# Nanobody mutants against a Salinibacter ruber helix-turn-helix protein

The target is a helix-turn-helix domain protein from Salinibacter ruber.

Target sequence: MITGPLVPGLLTFLPSPTETMNTDITESSGNVFRDLGFDGGEAESLRVRARLMAPLERFLRKQGITQAEAADGLDTTQARISALMNGKIQAFSIDALINMLDRAGLEVDVNVRPKNT

Starting nanobody, numbered sequentially along the chain: QVQLQESGGGLVQAGGSLRLSCAASGTTYGIFIAGWYRQAPGKEREFVATILSAGSTKYADSVKGRFTISRDNAKNTVYLQMNSLKPEDTAVYYCAVATLGDLNKLYWGQGTQVTVSS

Modelled complex:
């Protein structure tokens, strides 16, 4: 299908929620924290932390190990692994997430661009 | 796929209270943010309240002090306690969540009607 939201004049007819009998889905503006009422640097910090946590959570799921085993492997506590798996983004600093990713053998690339790109 | 079921809406007199619930299922990923929006007839959908997994909250100015958002992680459920209701609060209320499974998607419930009579 090549008729995505890039077609002029069609953008106003994109379904934003409603066309199923189930839960509706919308694409985020690029920052769900802004979409749901956070702003400024707080929303951006939360977005960056979520982007670091998601691949770490996926990595741990693929290992098929217990939270206790994951805690040992990442040199942290089971309580911290539980917080990660439950999406408690505010419980983690960016530094902490980078250290955990490194211990998991995951490398982080950082790109910064103007917001209007 | 994430499924959201809202409940608790209804008709209430001004000054009364309602408690909305939003139960999430169909995902093993953590829900890192959840919130409530509302839409009155002929108006755009409006932010009401948001809660993060760790318990931090945000509220629209129009509901501060009257509405309280909370969550029960064991039940994977988000609540909105609405007190001191006003006719202006009349709207369809929608629950919204995002999960670590896809940071670019917001999932929305079907909505529950709240009607506040004077």
């Amino acid at each position: 299908m090549i008729t995505g939201p890039l077609v002029p004049g069609l953008l106003t007819f994109l379904p934003s929620p409603t066309e199923t009998m189930n839960t509706d889905i919308t694409e985020s503006s690029g920052n769900v924290f802004r979409d749901l009422g956070f702003d400024g640097g707080e929303a951006e910090s939360l977005r960056v932390r979520a982007r670091l946590m998601a691949p770490l959570e996926r990595f741990l799921r693929k290992q098929g190990i217990t939270q206790a085993e994951a805690a040992d492997g990442l040199d942290t506590t089971q309580a911290r692994i539980s917080a990660l798996m439950n999406g408690k983004i505010q419980a983690f600093s960016i530094d902490a997430l980078i250290n955990m990713l490194d211990r998991a053998g995951l490398e982080v690339d950082v790109n910064v661009r103007p917001k209007n790109t | 796929q994430v499924q959201l079921q809202e409940s608790g809406g209804g008709l209430v007199q001004a000054g009364g209270s309602l408690r909305l619930s939003c139960a999430a299922s169909g995902t093993t990923y953590g829900i890192f943010i959840a919130g409530w929006y509302r839409q009155a007839p002929g108006k755009e959908r409006e932010f009401v309240a948001t809660i993060l997994s760790a318990g931090s909250t945000k509220y629209a100015d129009s509901v501060k002090g009257r509405f309280t958002i909370s969550r029960d992680n064991a039940k994977n459920t988000v609540y909105l306690q609405m007190n001191s209701l006003k006719p202006e609060d009349t709207a369809v209320y929608y629950c919204a969540v995002a999960t670590l499974g896809d940071l670019n998607k917001l999932y929305w419930g079907q909505g529950t009607q709240v009607t506040v009579s004077s």

Every structure and every gain or loss in binding described here is a computed prediction, untested by experiment.

## 1. F32->R and L100->I

In CDR1, the binder's F32 rests against target V32, F33, G87 and I89, while L100 in CDR3 meets target E57 and G87. Swapping both is expected to reduce affinity sharply, so the starting design remains the running best. The mutant cannot be placed reliably on the target. Putting a charge into a hydrophobic patch is a plausible cause, although L100->I may contribute.

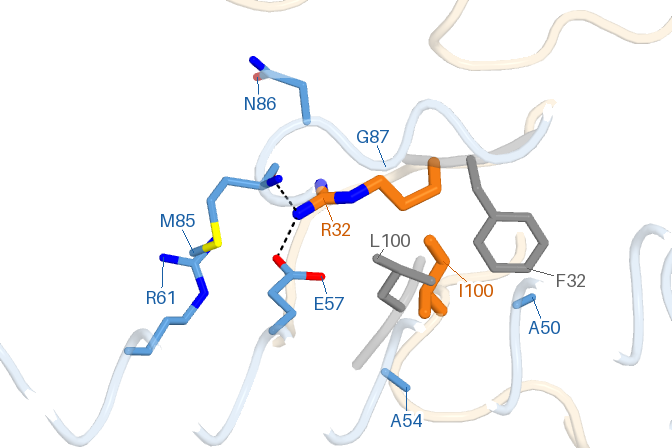
F32->R and L100->I near target E57, M85 and G87, with old side chains in gray, new ones in orange and target residues in blue. Here and below, any dashes link polar atoms that lie close in one sampled model; the text follows the consensus of the predictions, so the two can differ.

## 2. L103->P

The binder's L103, in CDR3, lies on the helical target residues A50, R51 and A54. Proline here is expected to enhance affinity, and the mutant becomes the running best. P103 keeps the same partners, while binder F32 gains target A50 and binder L100 gains A50 and M53. A few contacts lapse elsewhere. The compact ring probably steadies the loop and lets its neighbors settle closer to the helix.

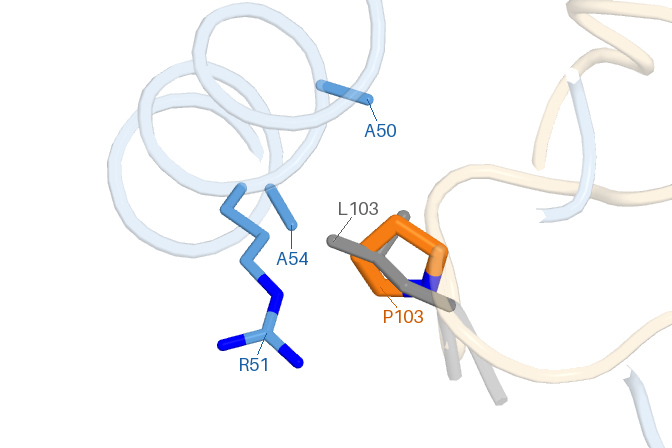
L103->P beside target A50, R51 and A54.

## 3. Y29->Q and N104->D

Y29 in CDR1 lies along target E57, R58 and R61, and N104 in CDR3 hydrogen-bonds through its backbone to target S28. The mutant ranks higher, and both swaps are carried forward. D104 forms a salt bridge with target R51, whereas Q29 only grazes target E57 and M85, and binder T28 loses its bonds to target R61. The new charge pair is the likeliest benefit, but neither swap is tested alone.

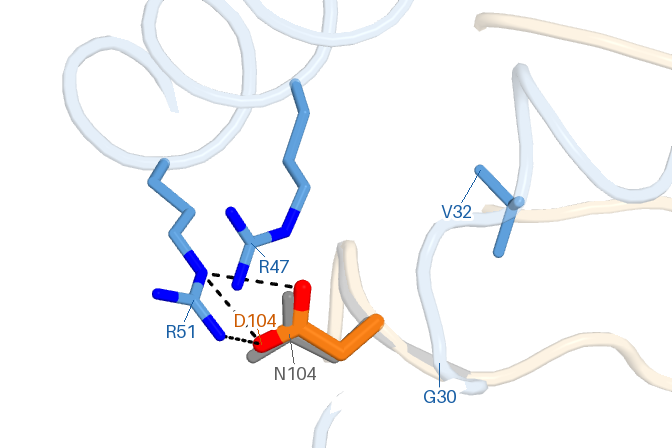
N104->D among target G30, V32, R47 and R51.

## 4. S53->T and A54->G

In CDR2, S53 hydrogen-bonds to the backbone of target N86 and touches K88, while A54 brushes target K88 and Q90. Together these swaps are expected to enhance affinity, giving a new running best. T53 gives up the hydrogen bond and lies against the target loop at G87 and K88, and G54 makes little contact. Threonine's methyl may improve the fit, or glycine may ease the turn.

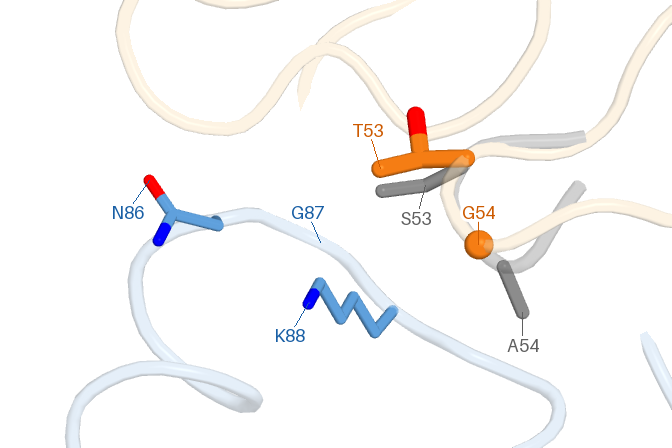
S53->T and A54->G near target N86, G87 and K88, with the old binder laid onto the new pose.

## 5. Q29->V and I31->T

In the running best, Q29 leans on target R61, and its CDR1 neighbor I31 only skims target N86 and G87. This mutant ranks lower and is set aside. V29 contacts target E57 instead, and T31 stays peripheral. Valine cannot hydrogen-bond to this charged surface, which may matter, though I31->T could also be responsible.

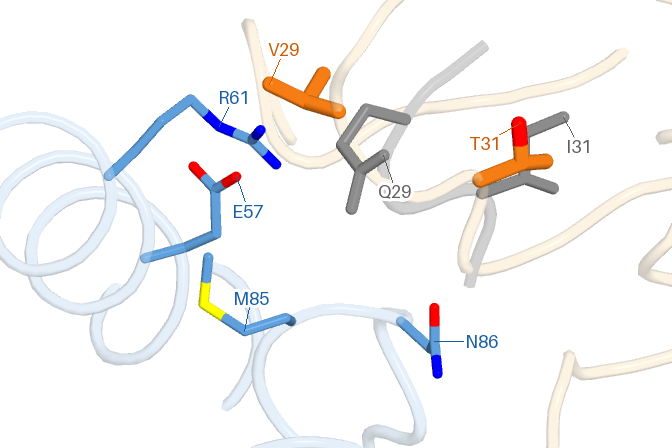
Q29->V and I31->T near target E57, R61, M85 and N86.

## 6. G30->N and L106->V

The binder's G30, in CDR1, just reaches target M85, N86 and G87, while L106 in CDR3 covers target V32, D35 and L36. The pair is expected to reduce affinity and is dropped. N30 gains a hydrogen bond to target E57, but V106 retains only V32, and binder S56 loses a bond to target Q90. Valine may be too short for its patch, and replacing glycine may carry its own cost.

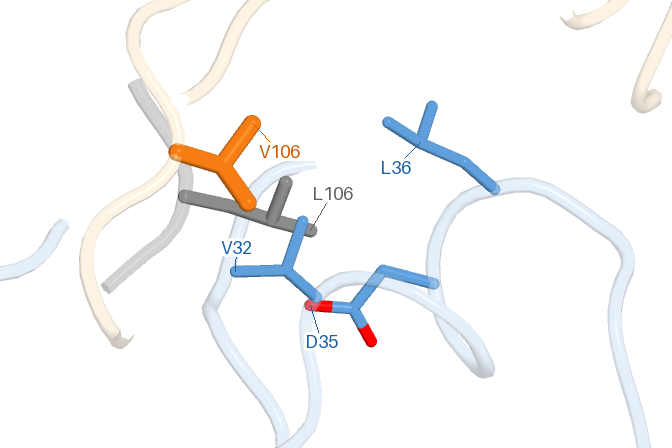
L106->V beside target V32, D35 and L36.

## 7. T53->S and P103->T

The binder's T53 sits against target G87 and K88, and P103 against target A50, R51 and A54. With both swapped, the design ranks far lower, leaving the running best unchanged. S53 recovers its bond to the target N86 backbone, but T103 touches only A50, and binder L100 loses target M53. The weakened fit along this helix suggests that losing proline matters, consistent with mutant 2.

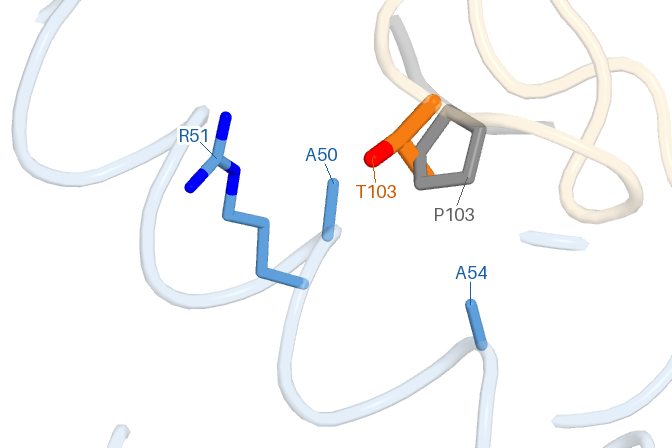
P103->T beside target A50, R51 and A54.

## 8. T53->D

Here the only swap is at the binder's T53, which contacts target G87 and K88. Aspartate is expected to reduce affinity, so threonine stays. D53 loses G87 and touches K88 without forming a salt bridge, while binder L100 again loses target M53. A nearby lysine does not guarantee a charge pair, and the carboxylate may shed water with little in return.

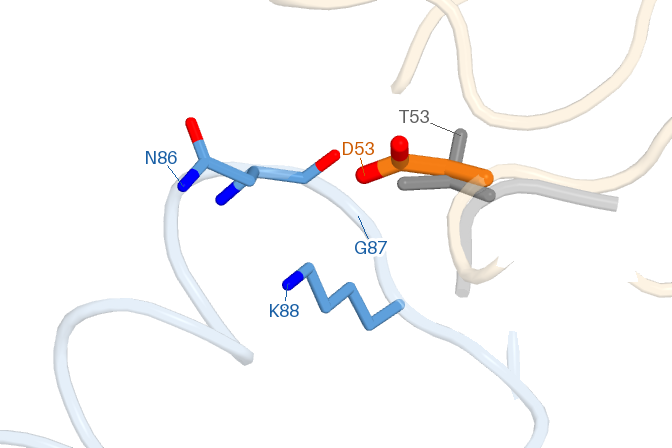
T53->D near target N86, G87 and K88.

## 9. L52->F

L52 in CDR2 nestles among target F33, F38, L46 and Q90. Phenylalanine ranks lower and is not kept. It reaches the same residues, but binder I33 loses target F38 and binder T50 no longer rests against target L36. The larger ring seems to hold its neighbors away from a site that leucine already fills.

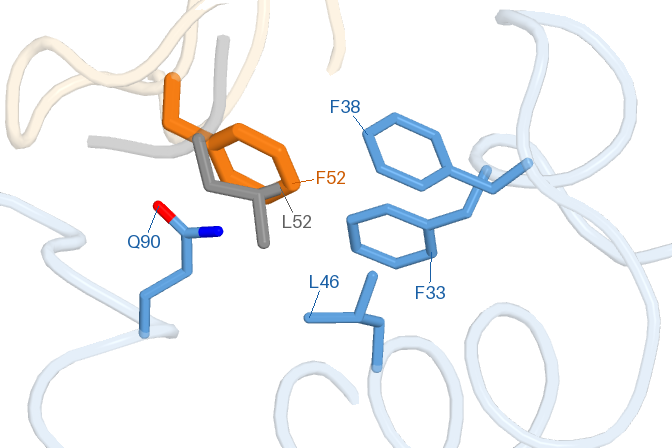
L52->F among target F33, F38, L46 and Q90.

## 10. L106->F and Y107->L

In CDR3, L106 covers target V32, D35 and L36, while Y107 has no lasting contact in the running best. A large reduction in affinity is expected for this mutant, which is discarded. F106 keeps leucine's partners and L107 stays off the target, but binder I33 loses target F38 and binder T50 loses its bond to the target L36 backbone. Extra bulk at 106 may disturb the interface, or Y107 may help support the loop.

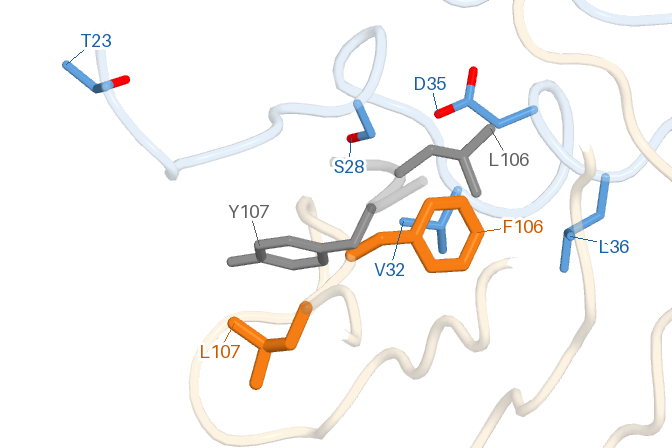
L106->F and Y107->L near target T23, S28, V32, D35 and L36.

## 11. G30->S and L52->Q

The binder's G30 lightly touches target M85, N86 and G87, and L52 occupies the site formed by target F33, F38, L46 and Q90. The mutant ranks lower, so neither swap is retained. S30 bonds to the target M85 backbone and meets N86, but Q52 loses F33 and L46. A polar amide probably suits this greasy site poorly, although the glycine swap may share the blame.

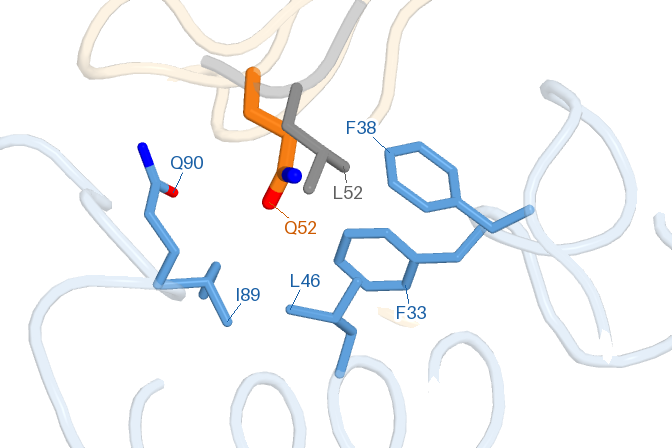
L52->Q among target F33, F38, L46, I89 and Q90.

## 12. A34->W and D104->W

A34 in CDR1 makes only glancing contact with target L36, and D104 in CDR3 pairs with target R51. The two tryptophans are expected to reduce affinity greatly, and the running best stands. W34 finds no stable partner, and W104 trades the salt bridge for a backbone bond to target S28. Binder P103 also loses target A50 and R51. Lost charge pairing and crowding are both plausible causes.

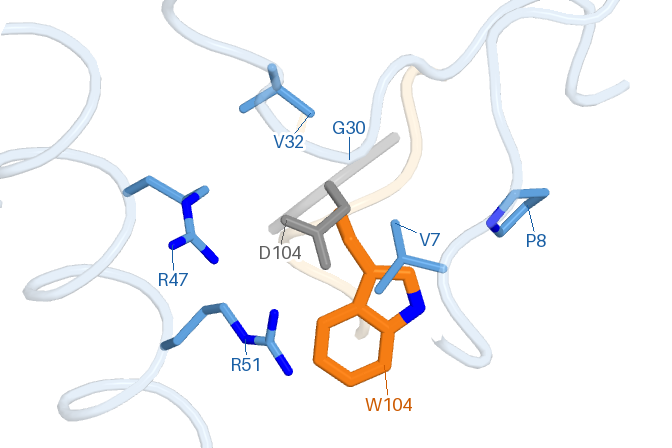
D104->W near target V32, R47 and R51.

## 13. Q29->R and S56->T

The binder's Q29 leans on target R61, while S56 in CDR2 hydrogen-bonds to target Q90. This mutant ranks about level with the running best and does not replace it. T56 still bonds to Q90. R29 forms a salt bridge with target E57 but also approaches the positive R58 and R61, so attraction and repulsion may cancel.

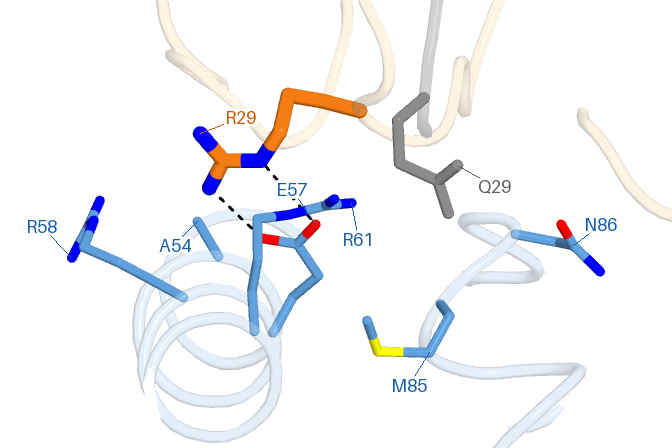
Q29->R near target E57, R58 and R61.

## 14. I31->V

The binder's I31 sits at the fringe of target N86 and G87. Valine is expected to leave affinity essentially unchanged, and isoleucine stays. V31 is just as peripheral, which probably explains why losing a methyl matters little. New framework contacts with target I25 bring no evident benefit.

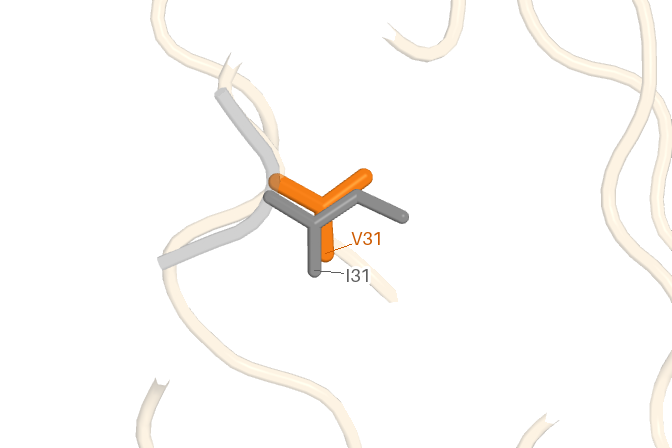
I31->V, with no target residue close enough to be drawn.

## 15. F32->T and S56->G

The binder's F32 now spans target V32, F33, A50, G87 and I89, and S56 bonds to target Q90. The ranking hardly moves, and the running best is retained. T32 keeps only F33 and G87, and G56 loses its bonds to Q90. However, binder L52 gains target I89, and binder T53 bonds backbone to backbone with it. These gains may compensate, suggesting that position 32 need not be aromatic.

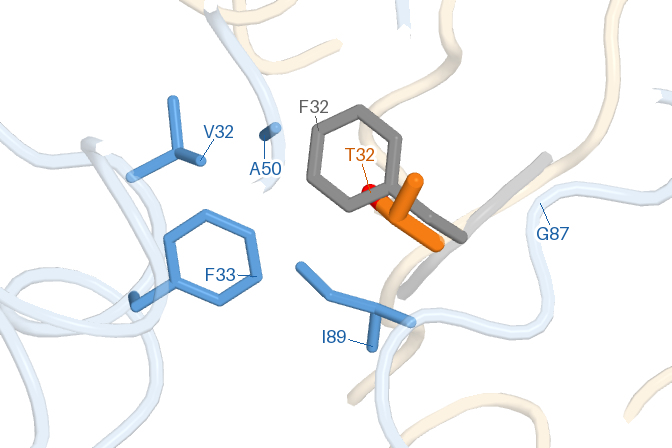
F32->T among target V32, F33, A50, G87 and I89.

## 16. G30->W and D104->E

The binder's G30 grazes target M85, N86 and G87, and D104 pairs with target R51. This combination is expected to reduce affinity and is left behind. W30 lies against target N86, and E104 forms salt bridges with target R47 and R51, while binder L100 loses target M53. The added charge pairing evidently does not suffice; tryptophan's bulk or glutamate's length may upset the fit.

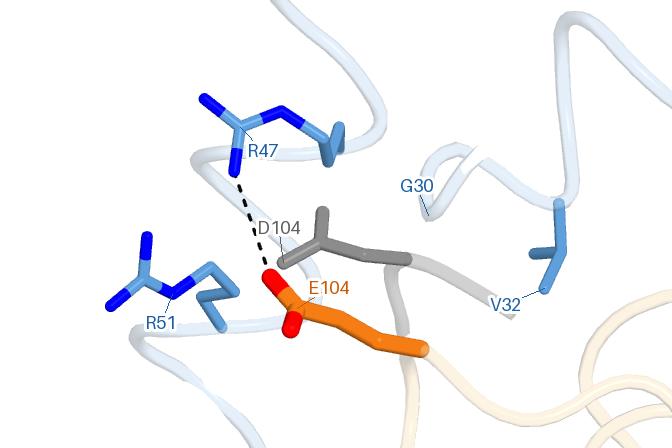
D104->E near target R47 and R51.

## 17. L52->Y and Y107->E

The binder's L52 contacts target F33, F38, L46 and Q90, whereas Y107 has no steady partner. The mutant ranks much lower and is not carried forward. Y52 loses F33 and L46, as glutamine did, and E107 gains nothing. Tyrosine may be too large and polar for the site. Both mutants lacking Y107 fall steeply, however, so an indirect role for it remains possible.

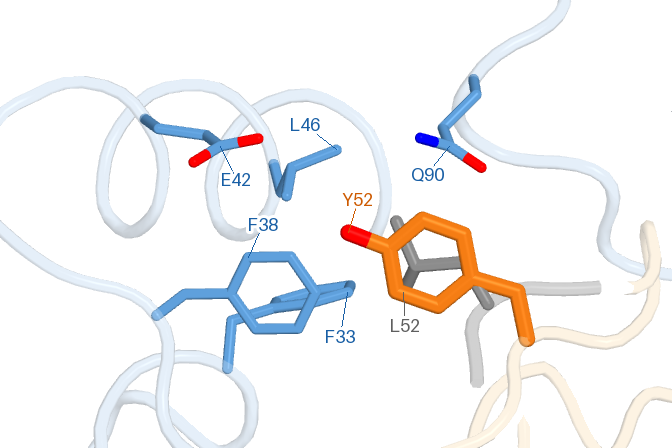
L52->Y among target F33, F38, E42, L46 and Q90.

## 18. Q29->S and A34->T

In CDR1, Q29 leans on target R61, and A34 brushes target L36. These swaps are expected to enhance affinity, and both enter the running best. S29 hydrogen-bonds to target E57, as does the backbone of binder G30, while binder T28 regains its backbone bond to target R61. A small polar residue may let the loop approach the helix. T34 has no stable target contact, but could help from within the nanobody.

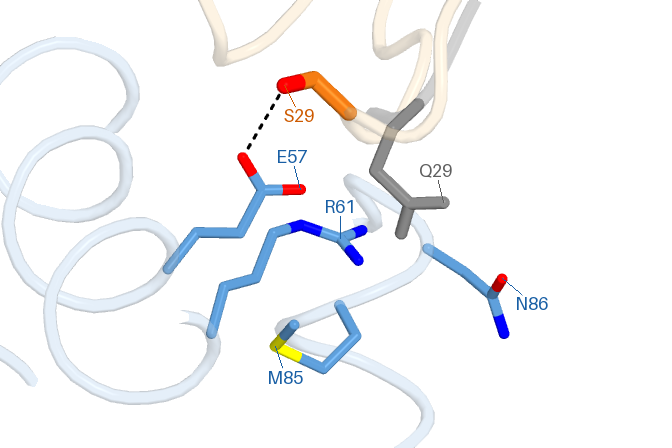
Q29->S near target E57, R61, M85 and N86.

## 19. G30->L

The binder's G30 now bonds through its backbone to target E57. Leucine ranks lower, so glycine stays. L30 touches target E57, M85 and N86, but the pose shifts: binder T28 and S29 lose their bonds to target R61 and E57, and binder F32 loses target G87. The loop probably needs glycine's small size or backbone freedom, which fits the lower rank of every mutant altered here.

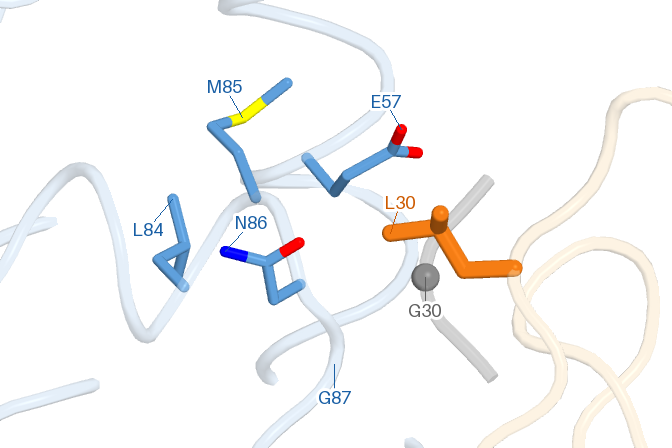
G30->L near target E57, M85, N86 and G87.

## The best design

Mutant 18 is the best overall. It carries Y29->S, A34->T, S53->T, A54->G, L103->P and N104->D, ranks far higher than the starting design, and has a confidently predicted interface.

Final sequence: QVQLQESGGGLVQAGGSLRLSCAASGTTSGIFITGWYRQAPGKEREFVATILTGGSTKYADSVKGRFTISRDNAKNTVYLQMNSLKPEDTAVYYCAVATLGDPDKLYWGQGTQVTVSS

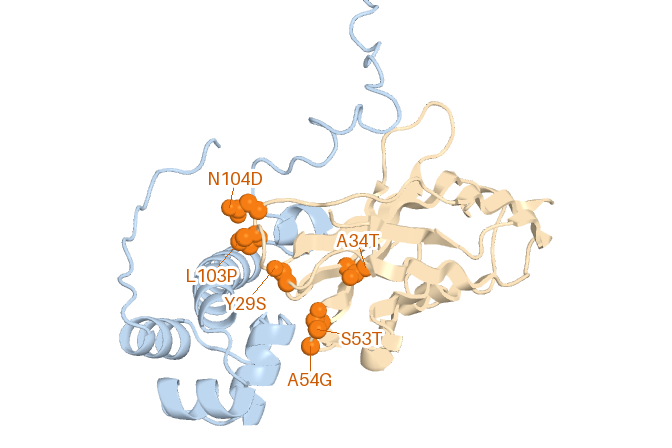
The whole final complex, with the target pale blue, the binder pale orange and side chains that differ from the start as orange spheres.

## What this target wants

The predictions favor a closely fitted hydrophobic center. Binder F32, I33, L52, A98 and L106, helped by framework Y37 and F47, cover the surface around target V32, F33, L36 and F38. Leucine is preferred at 52 over aromatic or polar alternatives, and appears suitable at 106, where smaller and larger residues were tried only alongside other swaps. Position 32 can tolerate threonine, at least with S56->G.

Along the target helix from A50 to R61, the predictions favor proline at binder position 103 beside L100, and aspartate at 104 facing target R51. In CDR1 they favor serine at 29 and glycine at 30, with the T28 backbone helping to engage target E57 and R61. Threonine at 53 and glycine at 54 suit the target's G87 and K88 loop. Binder Y37 and T50 bond to the backbone of target D35 and L36, and binder K58 pairs with target E42, though these positions were never varied.

The predictions argue against a side chain at binder position 30, extra bulk or polarity at 52, and aspartate at 53. Less certainly, they discourage arginine at 32, tryptophan at 34 or 104, and removing Y107. A new hydrogen bond or salt bridge is most promising when the surrounding fit survives.